The binder covers a patch of strands and neighbouring loops on a Pseudomonas fimbrial-type adhesion domain-containing protein, where aromatic and aliphatic side chains lie beside polar ones. All structures and binding effects described here are computed rather than measured.

Target sequence: MKRSWWVAGLASCLSLAVSNAYAHDVELNFQGKVTESTCVVESSQDVGLHTVSVNAFNGVGSTSANEFFKISISGCDSTKLAGKFNASPSDVDTKTGGLVNKQPGGSNVQIKIMDSDGKTLNLVAGEPLKPVIYNDTDSYFPFVAQYYAADAIVTAGDVSAKLMFDLVYE

Starting minibinder, 83 residues: GVKRMDLKKDGIDFIFLLKPVDKNDKDGLYFLRVFWPPTDDRKEIKKIVDIAIELIKKELPDFEIVPIMKVEGDKVTFLLRRK

Each candidate carries mutations in the binder and is compared with the parent sequence, the best design so far, which it replaces only if it is predicted to do better.

Problem: Binder F31 rests on target S116 and G118, and binder L79 on target F68 and V144. Is F31->T/L79->Y a predicted improvement over the parent sequence?

Solution: No, it is a long step backward, and no reliable pose emerges. Threonine covers less surface than phenylalanine, while tyrosine brings bulk and a hydroxyl to a nonpolar contact. Either could be responsible.

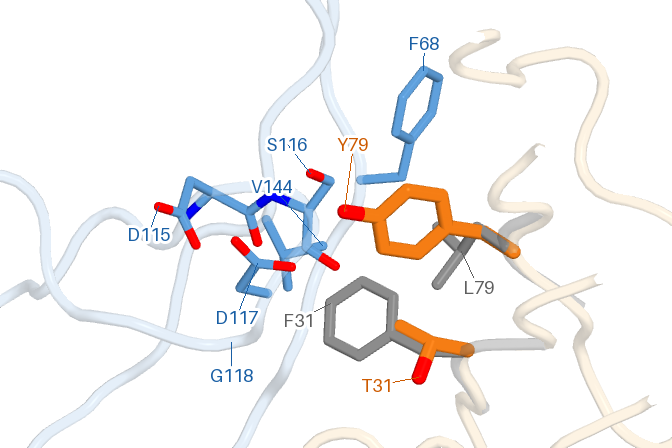
F31->T/L79->Y on the parent's pose near target F68, S116, G118 and V144, with old side chains gray, new ones orange and target residues blue. Throughout, dashed lines are the polar contacts of just the one model drawn; the discussion ignores those that don't recur across predictions.

Problem: Imagine F31->Y/L79->I at those same two strand positions. How would predicted affinity compare?

Solution: It is far lower, and the binder cannot be placed with confidence. Both mutations are conservative, so at least one site may be sensitive to an added hydroxyl or a shifted branch point.

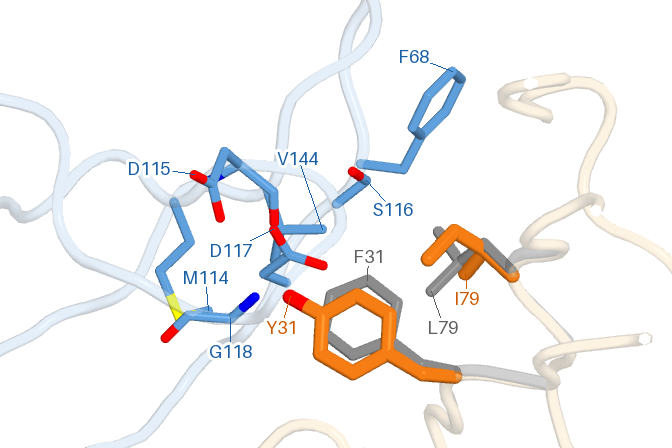
F31->Y/L79->I on the parent's pose, with target F68, S116, G118 and V144.

Problem: Binder loop residue D27 hydrogen-bonds to target H50 and N66 and lies against A65, while binder F31 covers target S116 and G118. Is D27->H/F31->L predicted to gain affinity?

Solution: No, it loses a great deal. H27 makes no lasting contact, L31 only grazes target residues 116 to 118, and binder K26 loses its hydrogen bond to the backbone of target A56. Leucine may be a poor substitute for a flat ring here.

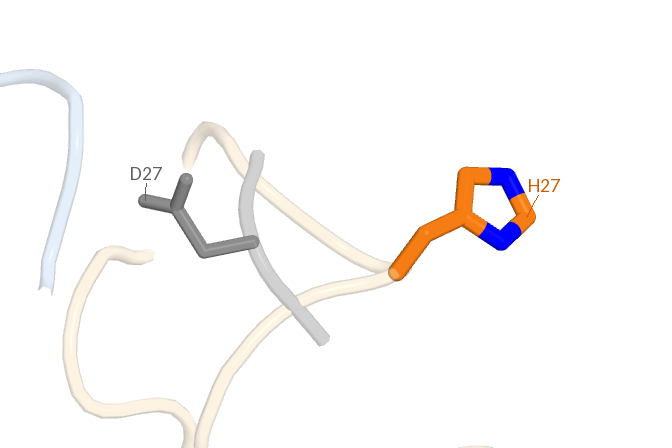
D27->H, with the old binder laid onto the new pose and no target residue close enough to draw.

Problem: Binder R33 forms a salt bridge with target D117, and binder L79 sits against target F68 and V144. Is it true that R33->T/L79->F leaves predicted binding unaffected?

Solution: No, it drops sharply, leaving no dependable pose. Threonine has neither arginine's reach nor its charge, and phenylalanine may not fit leucine's space.

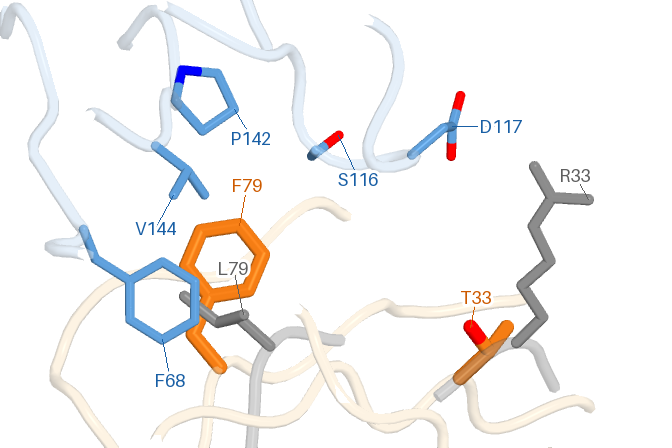
R33->T/L79->F, with target F68, S116, D117 and V144.

Problem: Binder D27 bonds to target H50 and N66, and binder F31 lies over target S116 and G118. How is D27->E/F31->M predicted to bind compared with the parent sequence?

Solution: Much more weakly, with no trustworthy placement. Glutamate keeps the charge and methionine stays hydrophobic, which suggests that shape matters at one or both sites.

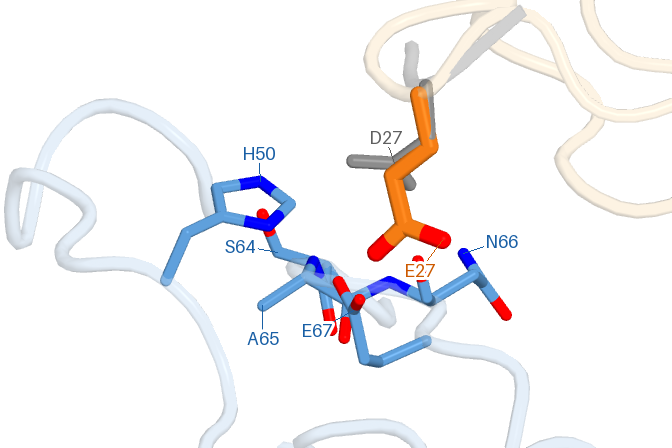
D27->E on the parent's pose, with target H50, A65 and N66.

Problem: Binder I68 touches target V132 and makes a backbone hydrogen bond to target Y140, while binder D27 engages target H50 and N66. Is D27->T/I68->E a predicted improvement?

Solution: No, it is a major setback, and the pose is uncertain. Glutamate could keep the backbone bond, but a charge beside valine is probably costly. The share due to T27 is unknown.

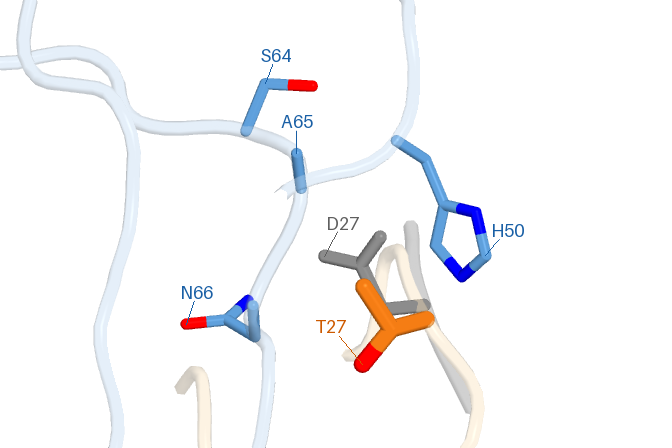
D27->T, with target H50, A65 and N66.

Problem: Binder P67 lies against target F68 and Y140, and binder D27 against target A65 and N66. What affinity is expected for D27->G/P67->T?

Solution: Far lower than the parent's, without a credible pose. Glycine removes a side chain and adds flexibility, while threonine puts a hydroxyl near aromatic rings. Their effects cannot be separated.

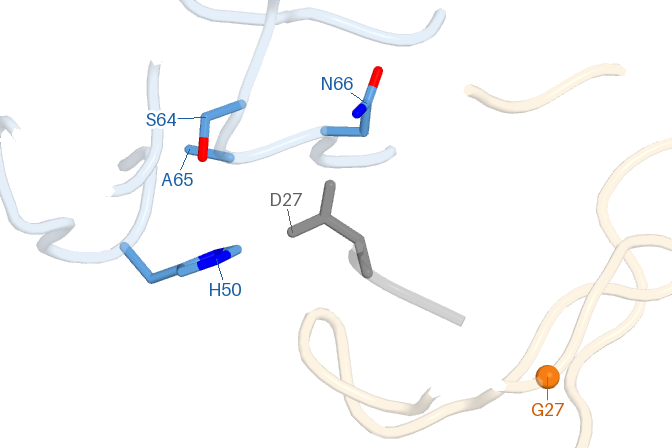
D27->G on the parent's pose, with target H50, A65 and N66.

Problem: Binder M69 reaches target F68, S116, P142 and F143, next to where binder F31 meets target S116. Is F31->S/M69->L predicted to gain affinity?

Solution: No, it loses heavily, and no convincing complex forms. Serine gives up the ring, and branched leucine may not reach as methionine does. The starting design remains the parent sequence.

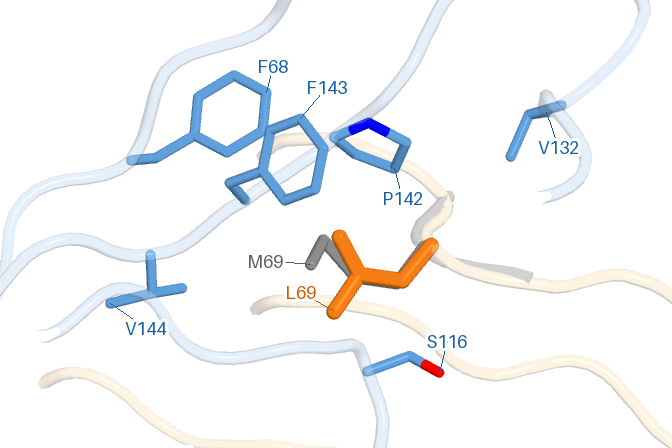
M69->L on the parent's pose, with target F68, S116, P142 and F143.

Problem: Binder K26, in a loop, hydrogen-bonds to the backbone of target A56, and binder P67, in a strand, contacts target F68 and Y140. Is it true that K26->E/P67->V leaves predicted binding unaffected?

Solution: No, it rises, and this candidate becomes the parent sequence. V67 keeps proline's partners, while E26 has no stable contact. Binder L29 gains target E67, binder V49 gains target Y134, and binder D27 lets go of the target.

Valine suits a strand and, unlike the threonine tried earlier, is wholly nonpolar. It may help the binder settle toward target Y134, though E26 could also contribute.

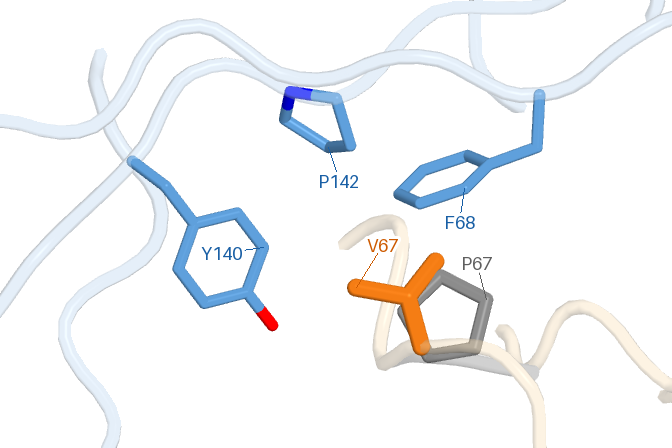
P67->V, with target F68, Y140 and P142.

Problem: Binder D27 now has no lasting contact, and binder K46, on the helix, only brushes target Y134. How is D27->Q/K46->N predicted to bind?

Solution: More tightly, so both mutations join the parent sequence. Q27 stays free of steady contact, and N46 lightly touches target Y134 and N135. These contacts do not explain the gain, although a short, neutral side chain may suit this edge.

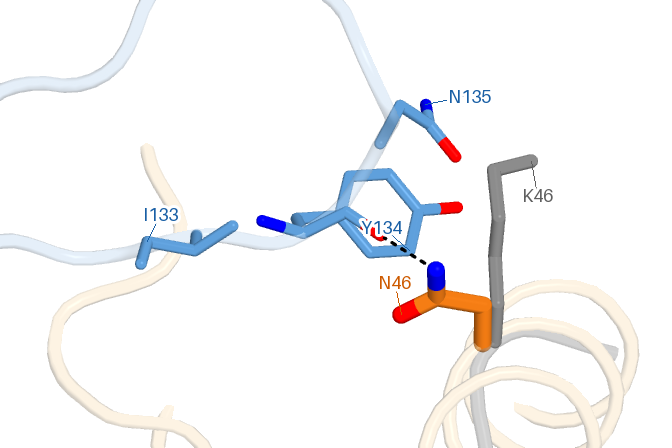
K46->N, with target I133, Y134 and N135.

Problem: Binder D22 hydrogen-bonds to target T63 and N66, and binder L29 rests on target N66 and E67. Is D22->Q/L29->A a predicted improvement?

Solution: No, it is much worse. Q22 still bonds to target N66 and to the backbone of T63, but A29 no longer holds any contact. Lost leucine packing is a plausible cause, though aspartate's charge is gone too.

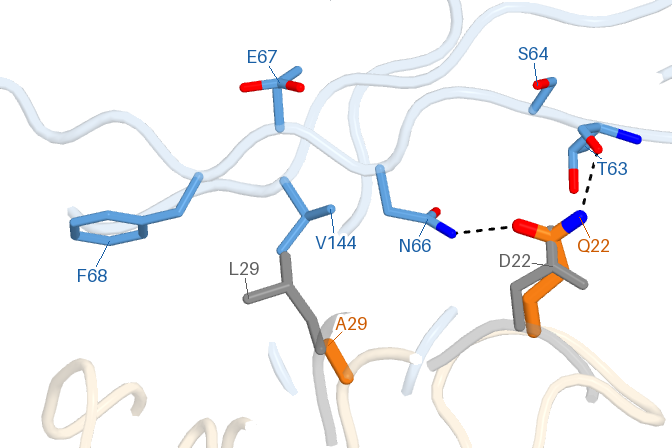
D22->Q/L29->A, with target T63, N66 and E67.

Problem: Binder V2, in a loop, has no steady partner, and binder N46 skims target Y134 and N135. Imagine V2->T/N46->K: how would predicted affinity compare?

Solution: It is lower. T2 stays out of contact, and K46 lies against target N135. Binder D22 adds packing on target N66, while binder Q27 meets target A65 and bonds to the N66 backbone. The added contacts do not account for the decline.

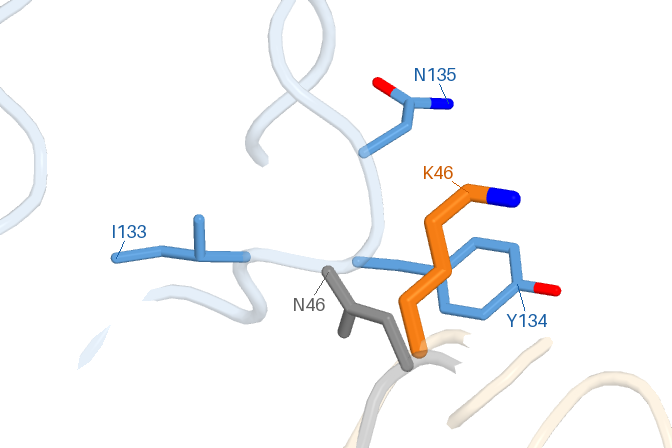
N46->K, with target I133, Y134 and N135.

Problem: Binder D50, on the helix, hydrogen-bonds to target Y134, and binder K70 just reaches target S116 and V132. Is D50->N/K70->Y predicted to gain affinity?

Solution: No, it reduces affinity. N50 keeps the bond, and Y70 touches as lightly as lysine. A neutral amide may accept tyrosine's hydrogen bond less strongly than a carboxylate, but the contacts leave the cause open.

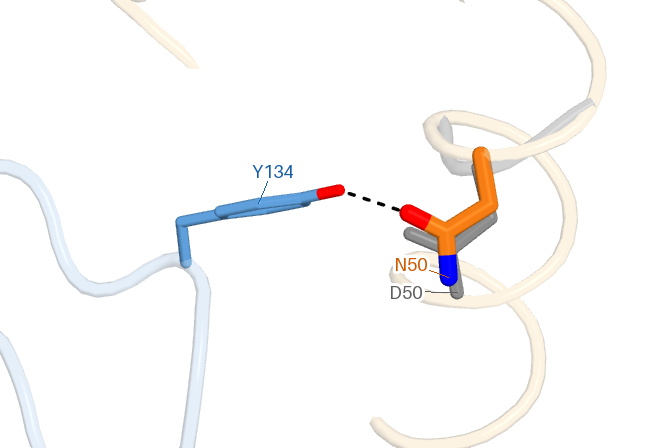
D50->N, with target Y134.

Problem: Binder loop residue P37 has no regular target contact, and binder N46 lightly meets target Y134 and N135. Is it true that P37->E/N46->K leaves predicted binding unaffected?

Solution: No, it falls steeply, and the pose becomes unreliable. The loss exceeds that of the previous K46 candidate, so proline may help by bracing the binder's loop.

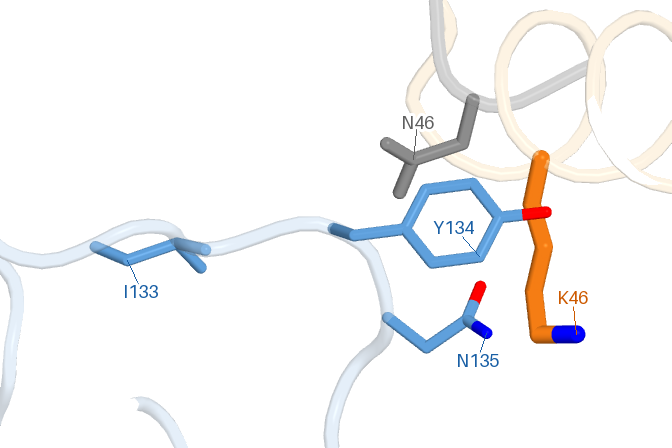
N46->K on the parent's pose, with target I133, Y134 and N135.

Problem: Binder F31 covers target S116 and G118, and binder D50 bonds to target Y134. How is F31->Q/D50->I predicted to bind?

Solution: Far more weakly, with no secure placement. Glutamine lacks the ring and isoleucine's side chain cannot hydrogen-bond, so both contacts probably suffer.

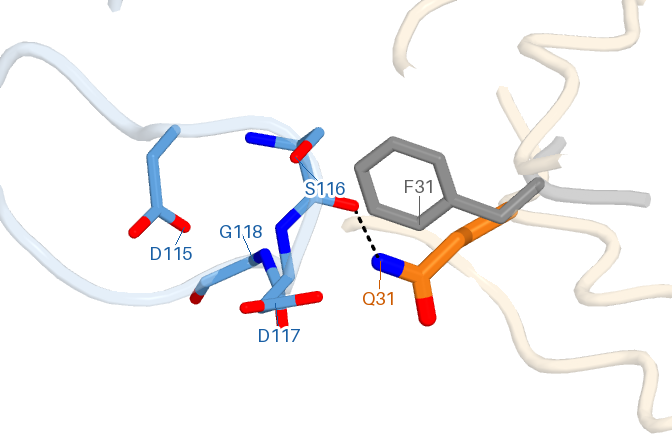
F31->Q, with target S116, D117 and G118.

Problem: Binder R33 now hydrogen-bonds to the backbone of target S116, beside binder F31 on target S116 and G118. Is F31->M/R33->Q a predicted improvement?

Solution: No, it is a step backward. M31 keeps target S116 but misses G118, and Q33 finds no steady partner. Glycine leaves the backbone exposed, which a flat ring probably covers better, and glutamine may be too short to replace arginine.

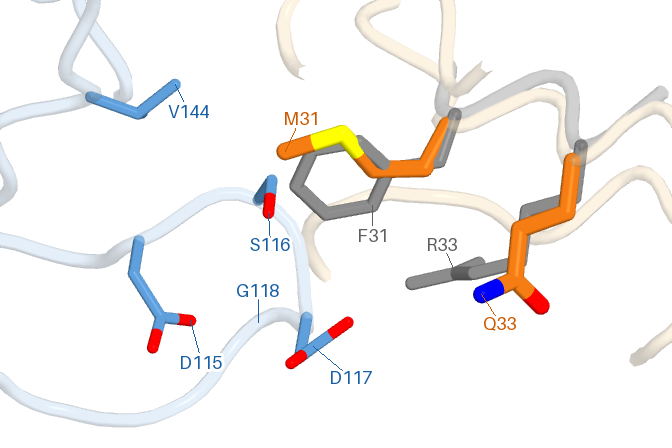
F31->M/R33->Q, with target S116, D117 and G118.

Problem: Binder N46 grazes target Y134 and N135, while binder loop residue E72 holds no contact. What affinity is expected for N46->K/E72->D?

Solution: Lower than the parent's. K46 rests on target Y134, D72 stays free, and binder Q27 gains target A65, but binder R33 loses its bond to target S116. Every return to K46 fares worse, suggesting that asparagine is preferred, though lysine is never tested alone.

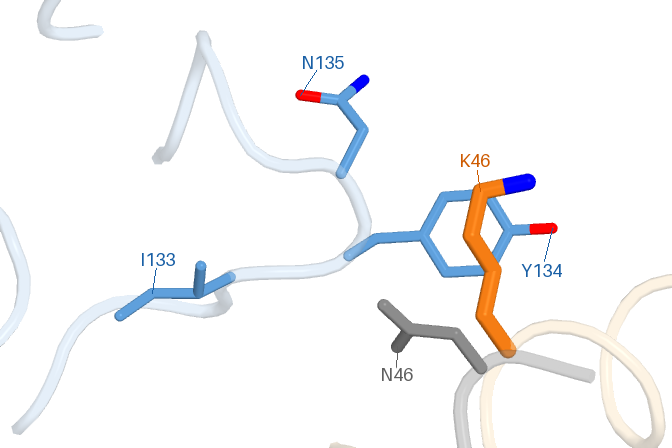
N46->K, with target I133, Y134 and N135.

The best design overall carries K26->E/D27->Q/K46->N/P67->V. It is predicted to bind far better than the start, with a confidently modelled interface.

Final sequence: GVKRMDLKKDGIDFIFLLKPVDKNDEQGLYFLRVFWPPTDDRKEINKIVDIAIELIKKELPDFEIVVIMKVEGDKVTFLLRRK

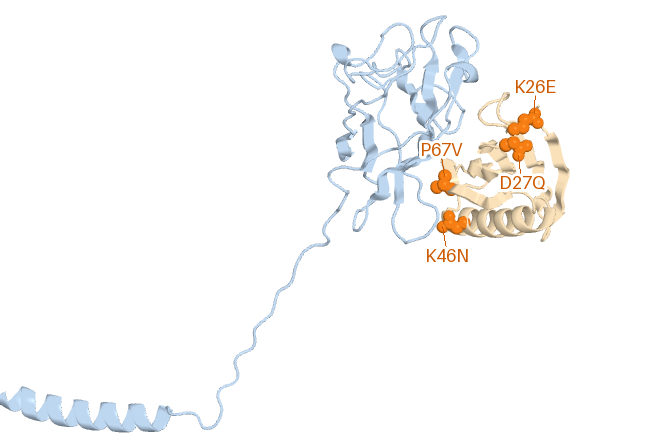
The final complex, with the target pale blue, the binder pale orange and the side chains that differ from the start as orange spheres.

The predictions favor a nonpolar strand surface against this target. Binder V66, V67 and L79 gather around target F68, with V67 also on target Y140 and L79 on target V144. Binder I68 meets target V132 and Y134 and bonds through its backbone to Y140, while binder M69 covers target S116, P142 and F143.

Around that core, they favor phenylalanine at binder 31 over target S116 and G118, and a long hydrogen-bond donor, arginine, at 33. Target Y134 is served by valine at binder 49 and aspartate at 50, with a small neutral asparagine nearby at 46. Target N66 takes nonpolar packing from binder V21 and L29 and a hydrogen bond from binder D22, which also bonds to target T63. The starting contacts of binder 26 and 27 appear dispensable.

The predictions argue against replacing binder F31 or L79, even conservatively, shrinking L29, putting charge at 68, restoring lysine at 46 or removing P37. Because every candidate pairs two mutations, these preferences for single positions remain inferences.